Designing a nanobody against BamC

A protein surface that mixes charged, polar and hydrophobic side chains poses a chemical trade-off. Covering its hydrophobic groups is favorable, but any polar group buried along the way loses its water and needs a new partner. The site considered here was such a surface, on the outer membrane protein assembly factor BamC from Kangiella koreensis.

The target sequence, possibly just one domain: CSWFSAKDGTEDIDDRYMKSQQDLELQVPPNVKQIEVQDRYRVPEGVIITNRNAKGKALSLDPPQLLLVGGDGVREDSEQSHPTVWVRHQDTPFMNYVSRFMMQKNIPVISSTEKQISSDWISDEDEDIFSQYIGSYNLDGQRHKVTLEIIGQNANEVAVQARNTQSQRLVDDKWVTMNTSKTVASQFLNAFLGFYDTERTKEARERILEEGTINVSLGTNSQGQIALIAERDLIAIWEHLPSVLEDLNLSVSDRDQSAGIYYFNVKEPETGFWAWLWGNDETNAKVDMEPGDYQIHLAATTYGVSMTFKDEEGNLLDSNLVTKIYPEFAASFKSRGK

The starting nanobody: QVQLVESGGGLVQAGGSLRLSCAASGFTFSSYAMAWFRRAPGKEREFVAAISWSGRTTFYTDSVKGRFTISRDHAKNTVSLQMNSLRPEDTAVYYCAADYEGYYFSRPSEYDYWGQGTRVTVSA

A model of the two together, with the target as the first chain:
């Protein structure tokens, strides 16, 4: 389906990410590597290898499949007997993504519930794109049933587990039962995680481009330093920031667009008789900051813009101060996105 | 020219059954995901069921699971909806839709082609 969404103006980068993941014959989708930062090219060090294949006669001799974990929003749960990851997620029912994955990849489904979707037989002889991925992991002459299940959830994360529930191999034109495999389950989970990451990236971009309100949250920049994260492009934040500072009675003293820096001043509070008489407390800073000169460093991120606050000397403001001023900045930004 | 033509609607008593059919022409039917949507009076169009291009993957809205079955026949270029144990709240105009990928199978805005609809009325 090469034609859809091209004309909606939302397909430039997102289409390339999705096409890369869909078109690659490799075991690891390249778009997942790009999103998980530079260190993902060293994947073997960041992946938990299960010990189920270390030794034993009743155990599968297939090497464990590496899970695509490490980096933003995905962490492995190594205490589970089946491949399991915690995935950052909120609001939308998570199983909607599992359902879309099954539909897009034409995976046969025998059951579906609020927390679980189970496949029918998947083999390397299916021309479905997912079957090709499983076949490329030495599944020749095999077929498998797999299940994706939500096994845990909290406010910000969902634990999704993959299980290989039945496996068979072809012997003399007959399907013979074989041991199930954590490698097959891991391959299936990785395929889903690649799909999920692509979907979340596309949804984040659509929210940024849709632009209703400018949402700002507390987080970290690409260097791990505390920052405000705005869900808009860099140019939009650069152009709105002077108005935000003005709303908070902060004065822009200088700016350096090539470096992405705004300089601003927090003035001494007005406390004299004249301020009392005319009610000029509206001119005092609306954030609890010490008077002085400060900097805001803007940098683009995958999902928006980081705003890092520094003092006059360029030293990071401590996290308590940034946390304290965040609500006022967020409120001002939210009113600007109209 | 692409056409999706629904048939099989009508009046049925609660607890009864009805089978809707949608005949497709003007496109490569075997390459498209198919879906049924419905619109009750005064309400927005609602997802009912979807089936992948191969027919191997199906999904249903919660209110119809276990009662409705979607199927397709590539030889006849038709998609069908078997509706059992009908309830008065199933009363609606039912629409057949086709989308090349079926990617957002529950979103009406993502479907390329639509039928004109067939009315189903379930009396108490």

Residues are numbered sequentially along each chain, without an antibody numbering scheme, and CDR1, CDR2 and CDR3 are the nanobody's variable loops. A script chose the substitutions and applied them to the baseline, meaning the best design so far. Every structure and outcome was a computational prediction, with nothing measured at the bench.

The first design made R56→L and F59→H in CDR2, removing a positive charge and swapping a hydrophobic ring for a polar one. Neither old residue had assignable contacts, because the starting nanobody could not be placed reliably on BamC. With these substitutions, predicted association deteriorated. The variant could not be placed either, so no contacts explained the loss, and the start remained the baseline.

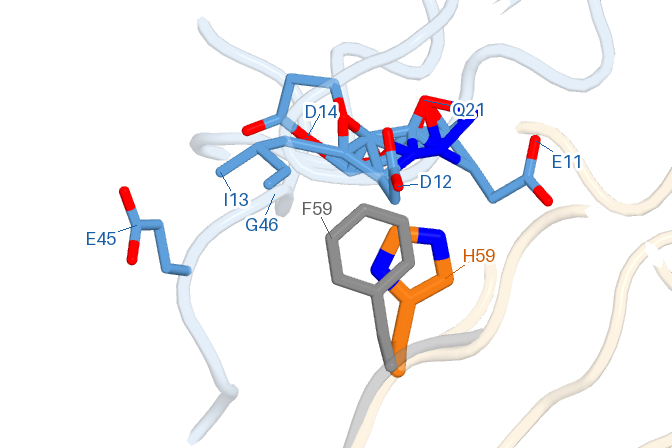
F59→H with target residues including E11, D12, I13 and D14, the old binder overlaid on the new pose (old side chain gray, new orange, target blue). The close-ups each come from a single predicted structure, whose polar contacts are dashed; the text goes by what most predictions agree on, which may be fewer bonds.

The next design made Y100→S, E101→T and S106→D in CDR3, where the old residues likewise had no defined partners. In this variant, modelled recognition of the target was probably poorer. There was still no dependable pose to interpret, and the baseline stayed.

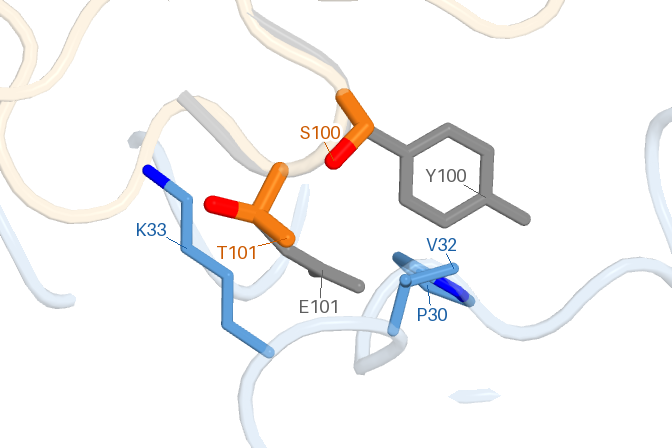
Y100→S and E101→T with target P30, V32 and K33, the old binder overlaid on the new pose.

Y100→S and E101→T were then applied to the unplaced starting nanobody on their own. Given this pair, binding was expected to improve, and both were carried forward. A pose emerged in which binder S100 grazed target N31 and K33, and binder T101 grazed target N31. Such light contacts explained little, though shedding a bulky ring or a negative charge may have helped CDR3 approach this acidic protein. The comparison also suggested that S106→D had been a handicap in that particular sequence.

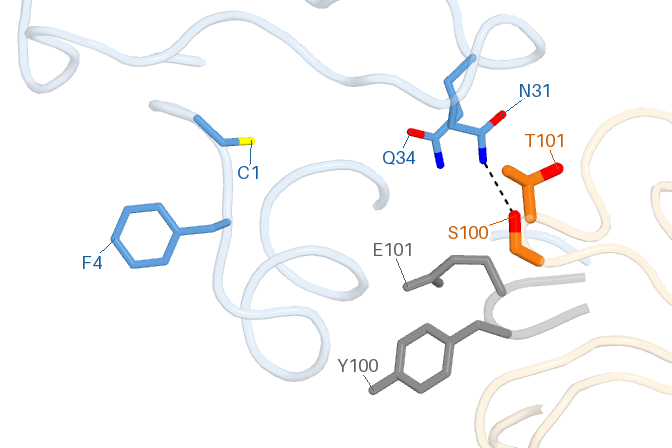
Y100→S and E101→T with target C1, F4, N31 and Q34.

Another design combined R56→D, F59→S and D112→G. In CDR2, R56 had rested against target P108 and formed a salt bridge with target D126, while F59 lay across target S99, M102, M103, V109, S112 and I117. D112 in CDR3 had no regular partner. The variant was predicted to bind far less avidly than the baseline and was discarded. It had no reliable pose. Plausibly, aspartate repelled target D126 and serine left a largely hydrophobic patch uncovered, but the effects could not be separated.

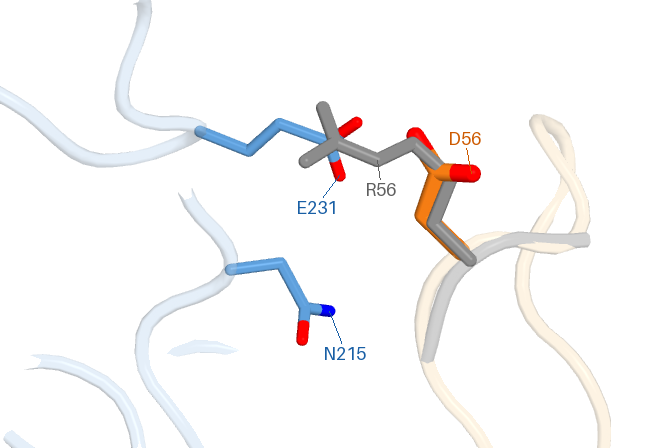
R56→D with target N215 and E231, the old binder overlaid on the new pose.

W53→Y and F105→W exchanged aromatic residues. W53 in CDR2 had leaned on target N106 and D128, and F105 in CDR3 on target S99 and M103. Computed binding after these substitutions was sharply reduced, and neither was kept. The pose became uncertain, suggesting that ring size and shape mattered at one or both positions.

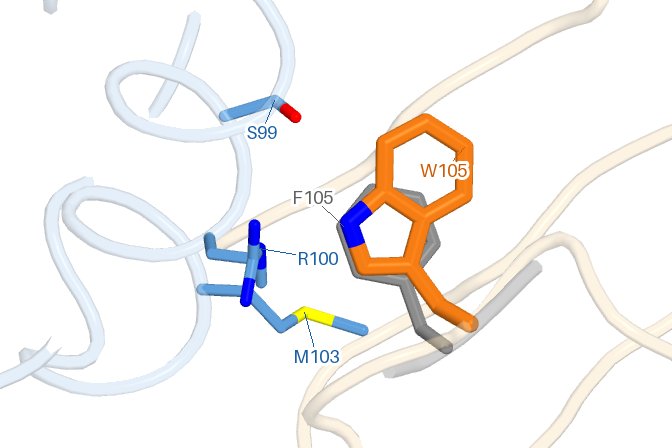
F105→W with target S99, R100 and M103.

Next came A33→V in CDR1 and S54→R in CDR2. The alanine had brushed target M103, and the serine had hydrogen-bonded to target N106. With this pair, modelled association weakened, leaving the baseline in place. No clear pose remained. A long, charged arginine may have been unable to fit where a small hydroxyl met the asparagine.

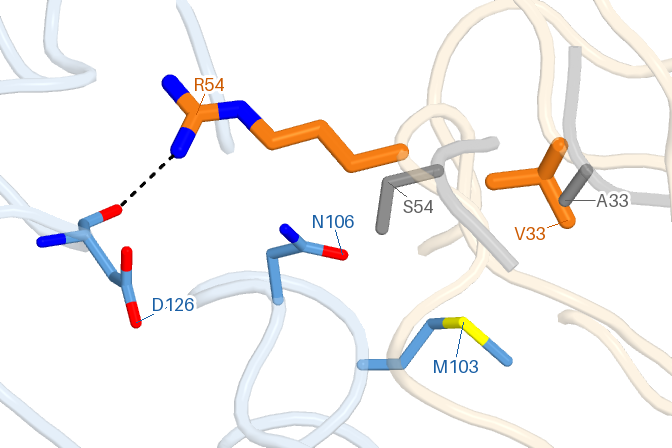
S54→R and A33→V with target M103, N106 and D126.

A33→V was then tested alone, enlarging the side chain at the edge of target M103. In this variant, predicted recognition was about the same, and the baseline kept its alanine. Valine made no lasting contact. Its apparent harmlessness pointed to S54→R as the likely cause of the preceding loss.

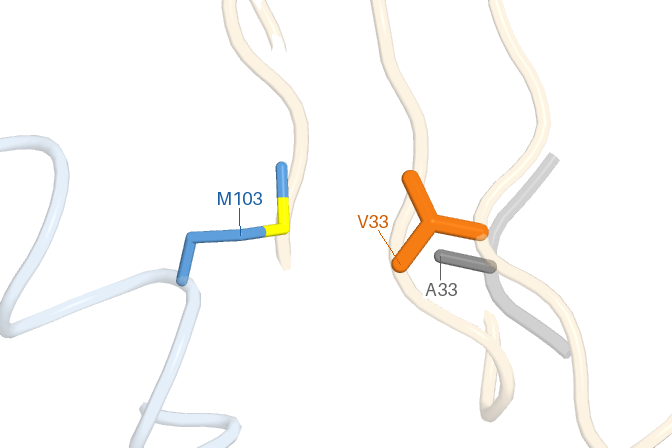
A33→V with target M103.

A broader design made S31→D and A33→I in CDR1, with S106→D, R107→T and E110→R in CDR3. Of the old residues, only A33 had reached the target, lightly, at M103. Given these substitutions, better binding was expected, and all five entered the baseline.

The pose shifted, and binder R110 formed a salt bridge with target E206. Binder Y104 traded its hydrogen bond with target R100 for one with target E199. Binder I33 still only skimmed target M103, and the other new residues had no consistent partners. Reversing the charge near a target glutamate was a plausible benefit, although it was never isolated. S106→D was evidently tolerable in this company.

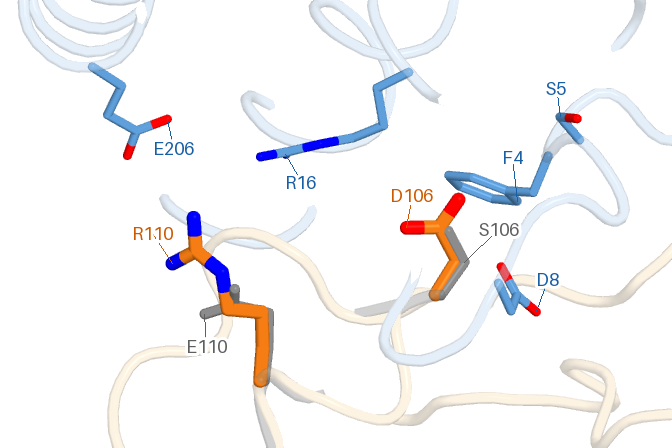
S106→D and E110→R with target F4, S5, D8, R16 and E206, the old binder overlaid on the new pose.

D31→S and T101→I followed. Binder D31 had lacked a stable contact, and binder T101 had just reached target Q104. The prediction was that this variant probably bound less avidly, so it was set aside. The pose moved, but serine remained unengaged and isoleucine still grazed target Q104, leaving the result unexplained.

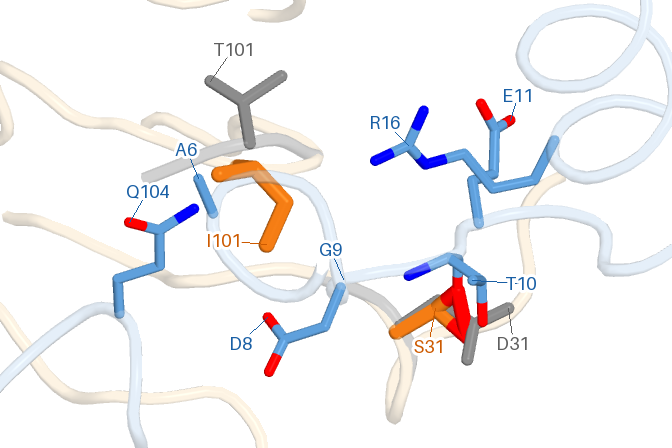
T101→I and D31→S with target residues including D8, E11, R16 and Q104, the old binder overlaid on the new pose.

S30→R added a positive charge at a CDR1 position with no regular target contact. Predicted binding afterwards was essentially unchanged, and the substitution was not adopted. In a shifted pose, the arginine brushed target N31, while binder D31, W53 and T101 met target P29, P30 and L26, respectively. However, binder F59 lost target M102 and V109, and framework K65 lost its hydrogen bond to the backbone of target S112. The gains and losses may have cancelled.

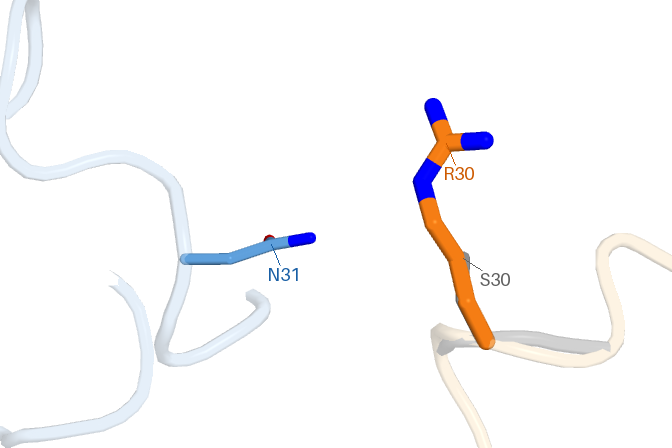
S30→R with target N31, the old binder overlaid on the new pose.

D31→T replaced a CDR1 aspartate that had no steady partner with a neutral, branched residue. With this substitution, modelled association improved, and the variant became the baseline. Threonine made no persistent contact either, but the pose adjusted so that binder Y103 settled against target R100 and M103 and hydrogen-bonded to target E199. The benefit therefore seemed indirect, perhaps arising from loop shape or reduced negative charge.

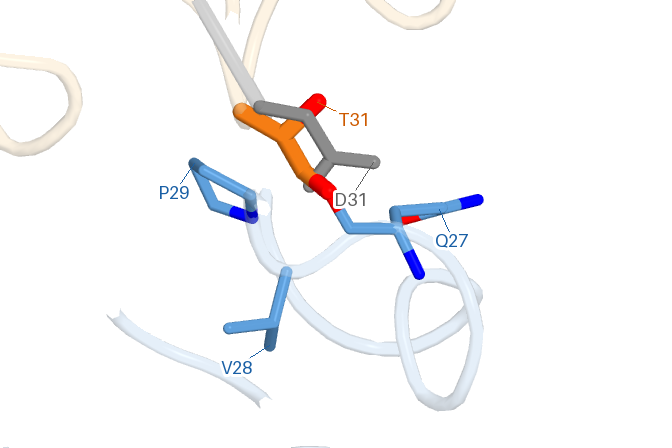
D31→T with target Q27, V28 and P29, the old binder overlaid on the new pose.

The next design paired T31→S with Y103→W. Binder T31 had been unengaged, whereas Y103 in CDR3 had lain against target R100, M103, Q104, F195 and E199, with hydrogen bonds to target E199 and K202. In this variant, predicted recognition was poorer, and the baseline stood. The pose changed, serine found no partner, and tryptophan retained only target Q104. The larger ring, lacking tyrosine's hydroxyl, probably suited this partly charged surface less well, although position 31 could also have contributed.

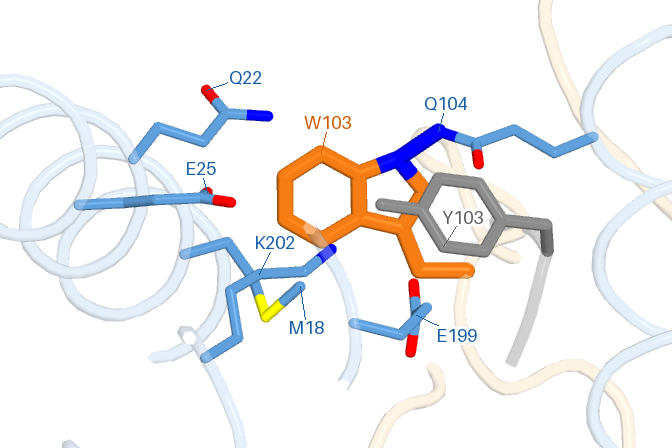
Y103→W with target residues including Q104, E199 and K202, the old binder overlaid on the new pose.

S54→H and T57→S both altered CDR2. The serine had hydrogen-bonded to target N106, while the threonine had pressed against target M103 and I107 and hydrogen-bonded to the latter's backbone. Given this pair, expected binding was greatly diminished, and both were dropped. The nanobody could no longer be placed with confidence. Histidine may have crowded position 54, as suspected for arginine, and serine at 57 kept a hydroxyl but lacked threonine's methyl group for packing.

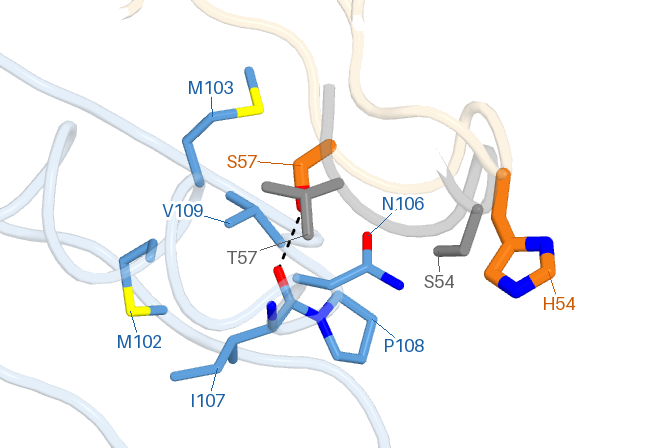
T57→S and S54→H with target M102, M103, N106, I107, P108 and V109.

Another design made T31→I, S100→I and F105→D. Binder T31 and S100 had no sustained contacts, while binder F105 had covered target S99, R100 and M103. The variant was predicted to bind far less avidly than the baseline and was rejected. It had no dependable pose. Putting a carboxylate where a ring had covered methionine was a likely cost, though either isoleucine might also have disturbed its loop.

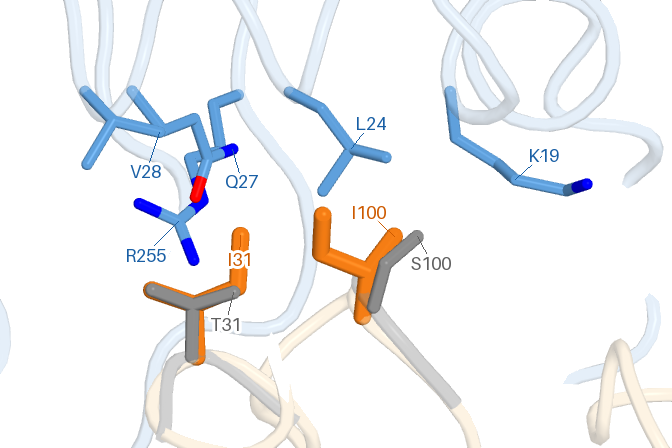
S100→I and T31→I with target K19, L24, Q27, V28 and R255, the old binder overlaid on the new pose.

The best design overall was thus the baseline established by D31→T. Relative to the start, it carried S31→T, A33→I, Y100→S, E101→T, S106→D, R107→T and E110→R. Its predicted binding was far better, and its interface was modelled with moderate confidence.

Its sequence: QVQLVESGGGLVQAGGSLRLSCAASGFTFSTYIMAWFRRAPGKEREFVAAISWSGRTTFYTDSVKGRFTISRDHAKNTVSLQMNSLRPEDTAVYYCAADSTGYYFDTPSRYDYWGQGTRVTVSA

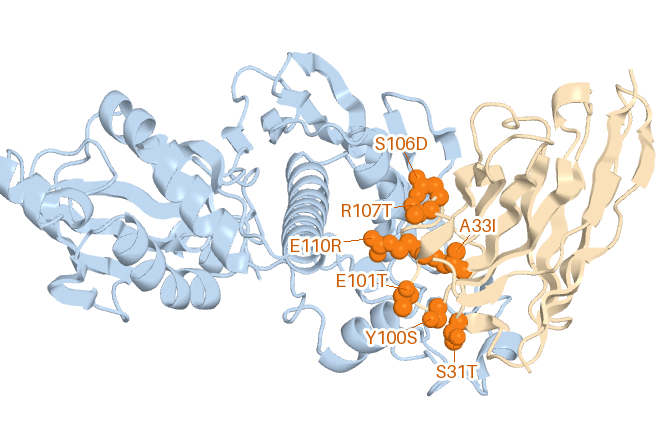
The whole final complex, with the target pale blue, the binder pale orange and side chains that differ from the start as orange spheres.

Taken together, the predictions favored a binder that surrounded target M103 with well-fitted side chains. Binder F59 covered the adjoining hydrophobic patch, binder I33, T57 and F105 lay against the methionine, and binder Y103 combined ring packing with hydrogen bonds to target E199 and K202. Hydroxyl-bearing residues served elsewhere too: binder S52 and S54 bonded to target N106, binder T57 to the backbone of target I107, and binder Y104 to target E199.

Around this core, the favored design matched charges, pairing binder R56, D106 and R110 with target D126, R100 and E206, respectively. It also had small, neutral polar residues at binder positions 31, 100 and 101, which seemed to help indirectly. The predictions argued against bulk at binder position 54, an acid at 56, small polar replacements for binder F59 or F105, and ring swaps at 53, 103 or 105. Those cautions came largely from combined substitutions, so they were firmer for each combination than for any single residue.